User: My target is dephospho-CoA kinase from an Actinomycetes bacterium, possibly just one domain: MQYPTSNIRFFWYLIYMYIVGLTGPIAAGKTTVAERLKEKGAIVISADRIGHDLFHKKEIKEKIKKEFGEEVFEDDHVDRKKLAKRAFESRESLDELNKIMWPPITKVIDEELKLYSQKLPSNELIILDAALLLDAGLDKSTNMLVAVTSEREKQLERLMAKNYSKEQAGTRMKMQTPKNELLEQSDYTIENNSSLNSLNNEIEKLWHFIKKHGTS

The starting minibinder is: MTELQQQIMALMRKTGGKLREILKEYAPKIKTDKDVEEFVKKYGTDFSEKEKEILTEYLKKVRDEAQQ

Predicted starting complex, target first:
Amino acid sequence: MQYPTSNIRFFWYLIYMYIVGLTGPIAAGKTTVAERLKEKGAIVISADRIGHDLFHKKEIKEKIKKEFGEEVFEDDHVDRKKLAKRAFESRESLDELNKIMWPPITKVIDEELKLYSQKLPSNELIILDAALLLDAGLDKSTNMLVAVTSEREKQLERLMAKNYSKEQAGTRMKMQTPKNELLEQSDYTIENNSSLNSLNNEIEKLWHFIKKHGTS
Amino acid sequence: MTELQQQIMALMRKTGGKLREILKEYAPKIKTDKDVEEFVKKYGTDFSEKEKEILTEYLKKVRDEAQQ
């Protein structure tokens, strides 16, 4: 069977692509999991990358300026560090940033899925990599949900190694989806509290689980 | 992703992926409205009437895309 190569394939690809949502709190190791799955042949669509690219769009800059002011800009571009600091001051400010960013992020994700469907052989595996996947309702676009978690002390340790203050790290962790909710809603969980070798073994188990339940 | 796409993804998850596997084999063979009706009758027995409508609409879309 030949894949349609025209621009009208909105429904066909859902049969042949398998979409795994990959989520987890800051500093739990989600990036490492995504990288290893990519090495095994999965295509990774990163919500963080898409959000970063969107900060260059005029309409996005205008909405951010209206909500957060000139102080989150350096010259004519969004200063990601200043914006993050301002957004994480409260649940309300974080919600306003998400209200600006998730609709266009979701639209770009849909466009990338469509693009991959035009170029992919059958049984293609897609990793939808998003830390706030549940908050954005992106789980509705996935066949399987995987959470990467770790103990609070490990997350704090890793964030402070990246020059977060203890207060900044705590604020970031507090604003994330609670661990019990992630565990309840996920089809598979990786707990990353040990060595990289241990994480790699858990990723091998995840890979076999994905192959058993979704792809060939 | 449209509402219909999300609805069919929910059906695929509800069946533990069984619906998706069946669709991979049979969707290329669905050419007519009667083919759609027969598929839904055979594989949608445990679905509600609304869920059968979702599957019907989805299959018609997939069939139409295959014929372009």
């Amino acid at each position: 069977m030949q894949y349609p190569t025209s621009n009208i394939r909105f429904f066909w690809y859902l049969i042949y692509m398998y979409i795994v949502g990959l989520t987890g709190p800051i500093a739990a190791g989600k990036t490492t999991v995504a990288e290893r799955l990519k090495e095994k042949g999965a295509i990774v669509i990163s919500a963080d990358r898409i959000g970063h690219d969107l900060f260059h769009k005029k309409e996005i800059k205008e909405k951010i300026k209206k909500e957060f002011g000139e102080e989150v800009f350096e010259d004519d571009h969004v200063d990601r560090k200043k914006l993050a600091k301002r957004a994480f001051e409260s649940r309300e400010s974080l919600d306003e940033l998400n209200k600006i960013m998730w609709p266009p992020i979701t639209k770009v994700i849909d466009e990338e899925l469509k693009l991959y469907s035009q170029k992919l052989p059958s049984n293609e595996l897609i990793i939808l990599d998003a830390a706030l996947l549940l908050d954005a309702g992106l789980d509705k676009s996935t066949n399987m949900l995987v959470a990467v978690t770790s103990e609070r002390e490990k997350q704090l340790e890793r964030l402070m190694a990246k020059n977060y203050s203890k207060e900044q790290a705590g604020t970031r962790m507090k604003m994330q989806t609670p661990k019990n909710e992630l565990l309840e809603q996920s089809d598979y969980t990786i707990e990353n509290n040990s060595s990289l070798n241990s994480l790699n073994n858990e990723i091998e188990k995840l890979w076999h689980f994905i192959k058993k339940h979704g792809t060939s | 992703m449209t509402e219909l796409q999300q609805q069919i993804m929910a059906l695929m998850r509800k069946t533990g992926g069984k619906l998706r596997e069946i669709l991979k084999e049979y969707a290329p063979k669905i050419k007519t409205d009667k083919d759609v009706e027969e598929f839904v009758k055979k594989y949608g027995t445990d679905f509600s009437e609304k869920e059968k409508e979702i599957l019907t609409e989805y299959l018609k879309k997939v069939r139409d895309e295959a014929q372009q």

How does it sit on the target?

Model: Binder helices 2 and 4 gather around a hydrophobic stretch comprising target F11, W12 and I15, while binder R20, Y58 and E65 hydrogen-bond to the backbone there. Helix 1 reaches from that stretch to the target loop around S141, and its R13 forms a salt bridge with target D187. All structures and binding outcomes here are computer predictions, not measurements.

User: Taking the best design so far as each candidate's parent, what do the binder substitutions Q5→F, R20→K and L23→A do?

Model: The combination is computed to be unfavorable, so the starting design remains the parent. In helix 1, F5 gains contact with target I19 but cannot make glutamine's hydrogen bond to the target F10 backbone. In helix 2, K20 bonds to the backbone of target L14 in place of G214, and the smaller A23 still touches target I15. No single substitution can be blamed.

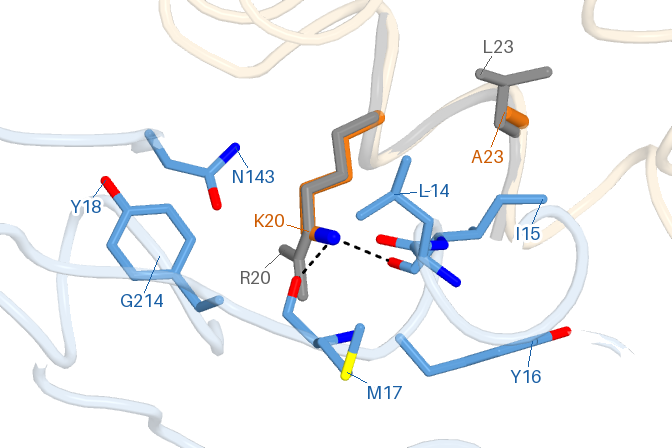
R20→K and L23→A near target I15, M17 and Y18, with old side chains gray, new ones orange and target residues blue. The close-ups each come from a single predicted structure, whose polar contacts are dashed; only those that persist from model to model count as bonds in the text.

User: What about L4→S with E21→D?

Model: The calculation disfavors this pair, and it is dropped. Binder L4 rests against target F11, which serine hardly reaches. Binder E21 only grazes target G214, and aspartate has no lasting contact, so reduced hydrophobic packing at position 4 seems the likelier cause.

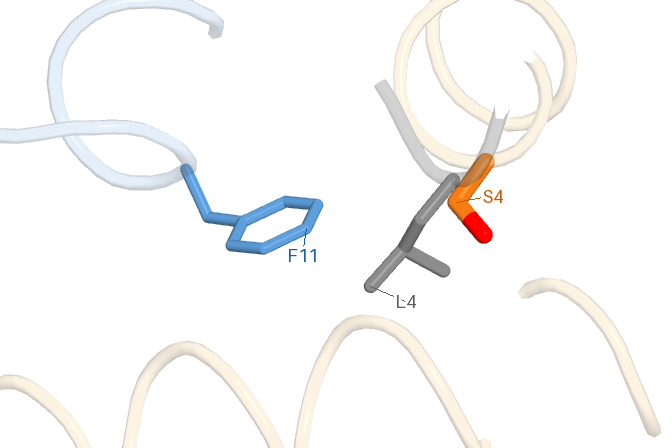
L4→S beside target F11.

User: And M9→L alone?

Model: It is predicted to be harmless but no improvement, so the parent keeps M9. Both side chains reach target L14 from helix 1, with leucine touching target S141 instead of T142 and N143. One hydrophobic residue apparently substitutes for the other here.

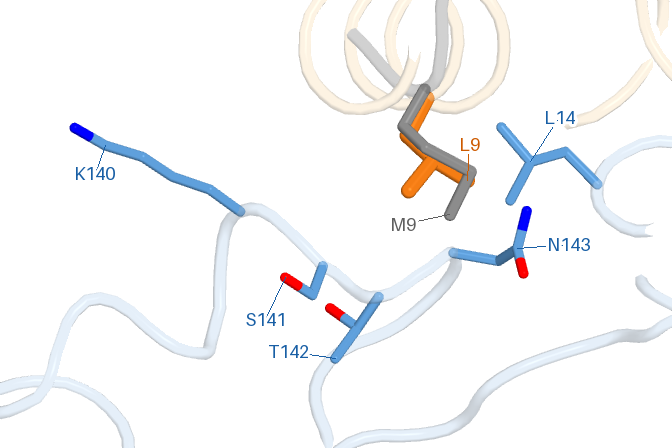
M9→L near target L14, S141, T142 and N143.

User: How do Q5→W, Q6→L and K24→M fare?

Model: Together they are predicted to be helpful, and this candidate becomes the parent. Binder W5 gives up glutamine's backbone hydrogen bond but lies against target F10, I109 and L113 and bonds to D110. Binder position 6 moves from target K140 to T106, L138 and S141. M24 retains lysine's contacts with target I15 and Y16, adding a hydrogen bond to Y16 through its own backbone. Burying more hydrophobic surface plausibly helps, though the credit belongs to the group.

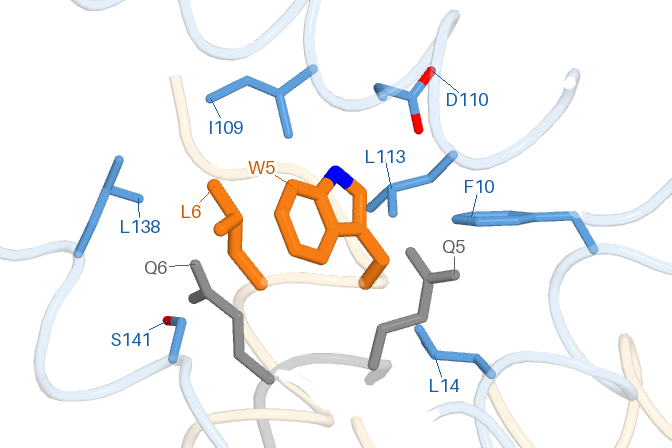
Q5→W and Q6→L among target F10, I109, D110, L113, L138 and S141.

User: What happens with W5→H and R13→W?

Model: They are strongly disfavored by the calculation and are not kept. No reliable pose emerges, so only the parent's contacts offer clues. Histidine would cover less of target I109 and L113, while tryptophan at binder position 13 cannot form the salt bridge to target D187. Either loss could matter.

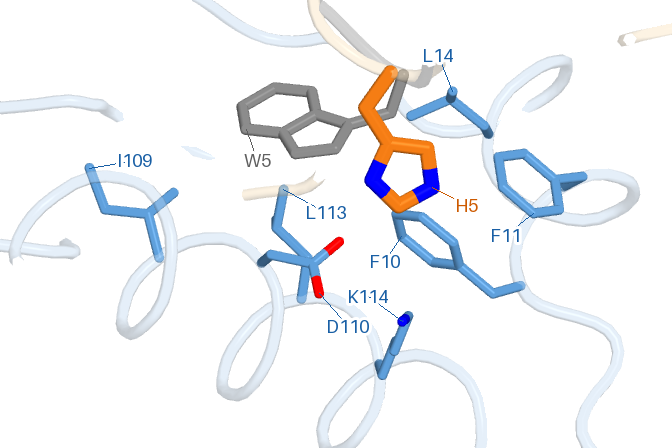
W5→H laid onto the parent's pose, near target F10, I109, D110 and L113.

User: In helix 4, what about Y58→F with E65→K?

Model: This pair is predicted to be very harmful, so the parent stands. Binder F58 still meets target F11 and I15, but lacks the hydroxyl that bonds to the F11 backbone. Binder E65 hydrogen-bonds to the backbone of target F10, F11 and W12, whereas lysine merely touches target I8. A carboxylate can accept bonds from successive backbone NH groups and lysine cannot, which may explain much of the drop.

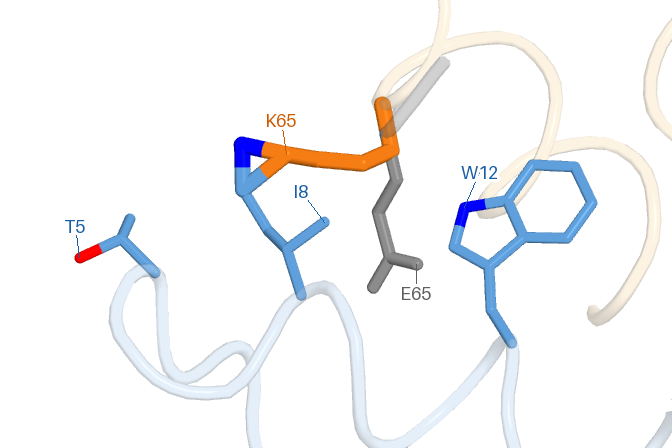
E65→K near target T5, I8 and W12, with the parent laid onto the candidate's pose.

User: What does M9→H do?

Model: It is computed to be highly unfavorable and is discarded. The parent's M9 nestles among target L14, I19, S141 and T142. The candidate cannot be placed with confidence, but a rigid, polar ring probably suits this partly hydrophobic site less well than methionine or leucine.

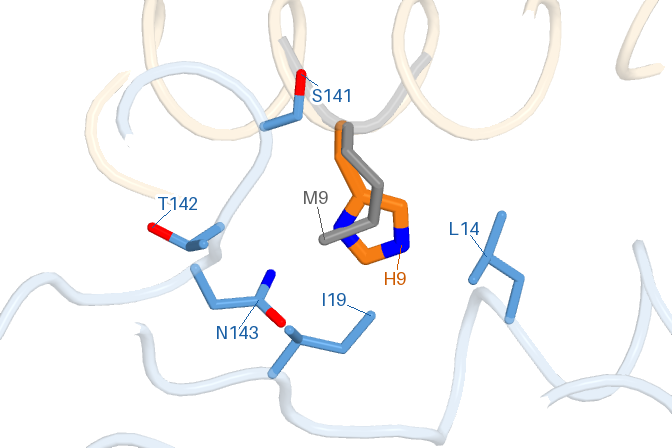
M9→H laid onto the parent's pose, near target L14, I19 and S141.

User: Suppose M9→L is combined with Y58→F.

Model: The calculation favors this candidate, making it the new parent. Binder L9 keeps contact with target L14, I19 and S141, and binder F58 with target F11 and I15. Hydrogen bonds to the target backbone at F11 and T142 disappear, so the contacts do not readily explain the gain. M9→L alone is neutral in a different parent, which does not isolate F58 here. Still, the hydroxyl looks dispensable, pointing to E65→K as the main problem in the earlier pair.

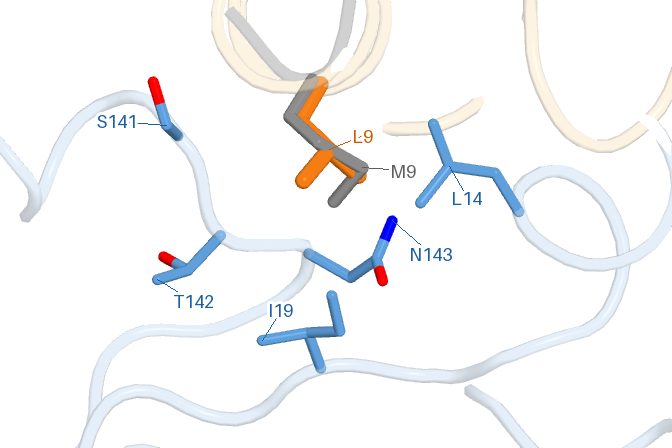
M9→L among target L14, I19, S141 and T142.

User: How about W5→E, L9→M and K61→L?

Model: These are computed to be very unfavorable, and none carries forward. Binder E5 leaves the target patch at I109 and L113 for F11, Y13 and L14, perhaps because glutamate suits neither that hydrophobic surface nor the acidic D110 beside it. Binder M9 still reaches target L14, and binder L61 still meets target F11. Position 5 is therefore the leading suspect, though it is not isolated.

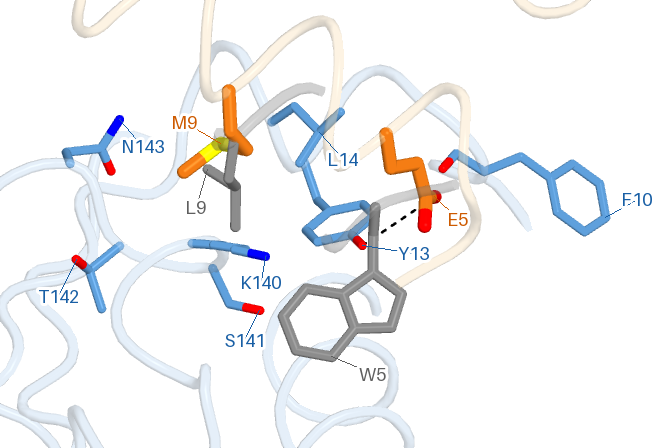
W5→E and L9→M near target Y13, L14, T142 and N143.

User: What comes of L4→W alone?

Model: It is favored by the calculation and joins the parent. Where leucine touches target F11, the broader indole spans both F10 and F11. Nearby contacts shift too: binder E3 gains target T106, K107 and D110, while binder W5 loses target F10 and binder L6 sheds some packing. A large aromatic face seems to suit these phenylalanines, consistent with the poorer candidate carrying serine here.

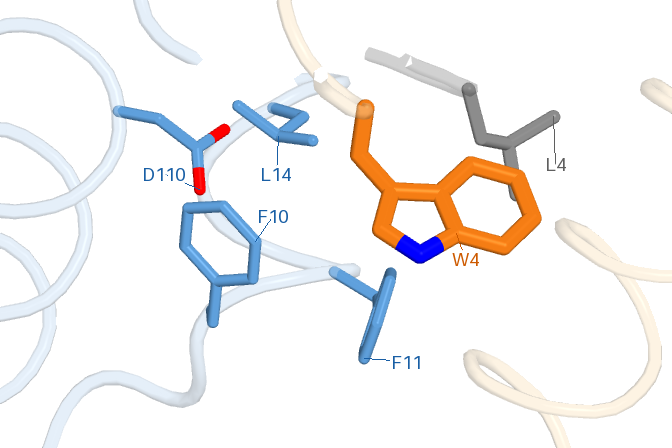
L4→W near target F10, F11, L14 and D110.

User: And L6→Q, L9→I and R13→Y together?

Model: The set is predicted to be harmful, leaving the parent unchanged. Binder Q6 stays against target T106 but loses a backbone hydrogen bond to S141, while binder I9 adds target M17 and T142. Binder Y13 still touches target K140, but lacks arginine's salt bridge to D187 and its bonds to the D139 and N143 backbone. Those polar losses may outweigh the added packing.

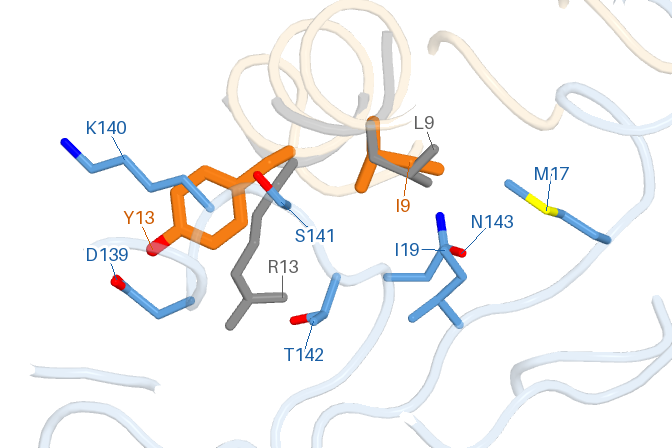
L9→I and R13→Y near target M17 and the loop from D139 to N143.

User: What is the result of R13→E with F58→E?

Model: The calculation strongly disfavors it, and neither substitution is retained. Without a dependable pose, the reasons are inferred from the parent. Binder E13 would bring negative charge toward target D187, and binder E58 would put a charge where phenylalanine covers target F11, L14 and I15.

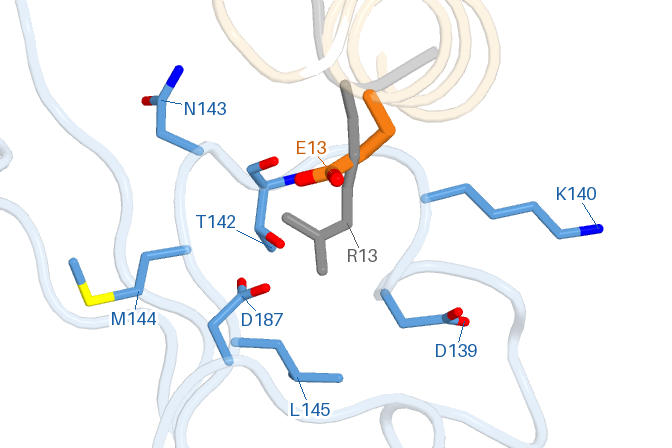
R13→E laid onto the parent's pose, near target D139, K140, N143 and D187.

User: How does W5→K with P28→W turn out?

Model: It is computed to be highly unfavorable, so the parent stays. Binder W5 is surrounded by target I19, T106, I109, D110, L113 and L128, and P28 in helix 2 touches target W12. The candidate's placement is uncertain. Lysine could pair with target D110 but probably cannot fill that largely hydrophobic pocket, and tryptophan at position 28 might crowd target W12.

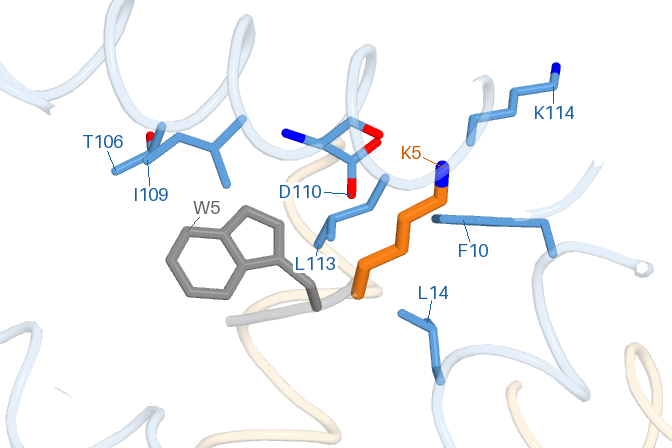
W5→K laid onto the parent's pose, near target T106, I109, D110 and L113.

User: What about L23→P?

Model: This substitution is predicted to be very harmful and is left behind. Binder L23 leans on target I15, and the proline candidate has no trustworthy pose. Proline lacks the backbone NH needed for helical hydrogen bonding, so it may distort helix 2 and displace several contacts at once.

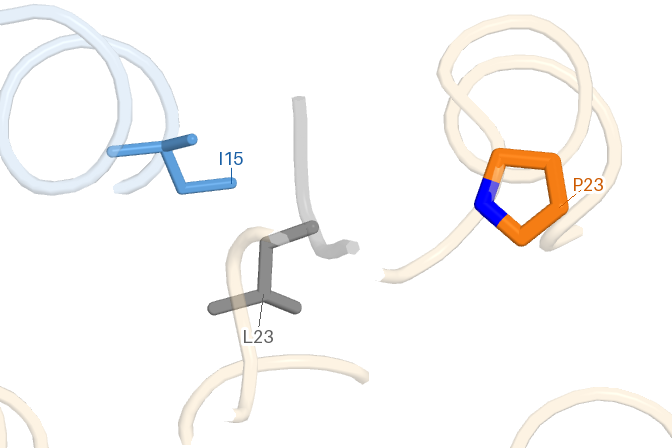
L23→P laid onto the parent's pose, beside target I15.

User: And V62→L?

Model: The change is computed to be roughly neutral, and the parent keeps V62. Either residue reaches target F11, W12 and I15 from helix 4. Small changes elsewhere may cancel out: target W12, for example, gains contact with binder M24 and loses it with binder A66.

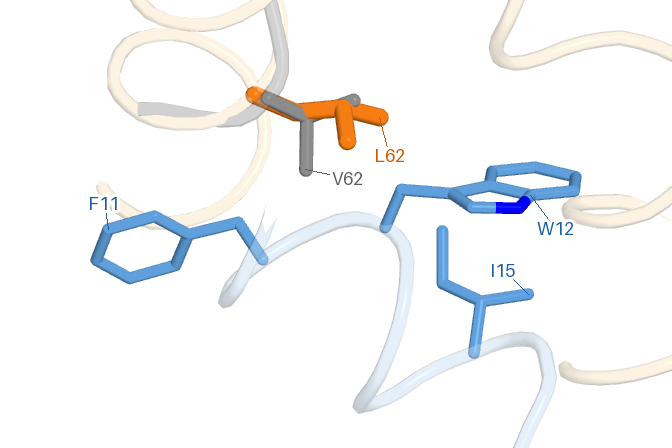
V62→L against target F11, W12 and I15.

User: Which design is best overall, and what does this target want from a binder?

Model: The best carries L4→W, Q5→W, Q6→L, M9→L, K24→M and Y58→F: MTEWWLQILALMRKTGGKLREILMEYAPKIKTDKDVEEFVKKYGTDFSEKEKEILTEFLKKVRDEAQQ

It is predicted to bind far better than the starting design, with a confidently modelled interface.

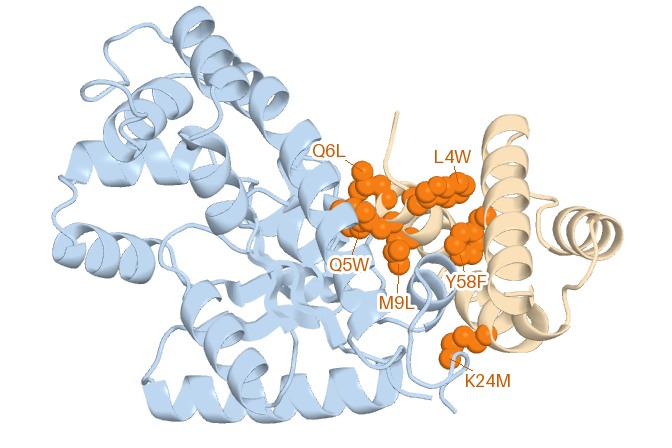
The whole final complex, with the target pale blue, the binder pale orange and side chains that differ from the start as orange spheres.

The predictions favor large aromatic side chains early in binder helix 1: W4 over target F10 and F11, and W5 in the pocket around target I109 and L113. Only W4 shows its benefit as a lone substitution. Elsewhere, the favored design uses hydrophobic residues, with binder L6 and L9 near target S141, and binder L23, M24, F58 and V62 along the target stretch from F11 to Y16. Position 9 accepts methionine or leucine, and position 62 valine or leucine.

The predictions also favor keeping two charged binder residues, R13 for target D187 and the nearby loop backbone, and E65 for the target backbone from F10 to W12, although that evidence comes from combined substitutions. They argue against reversing those charges, placing charge at binder positions 5 or 58, using histidine at position 9, or putting proline at position 23 in helix 2.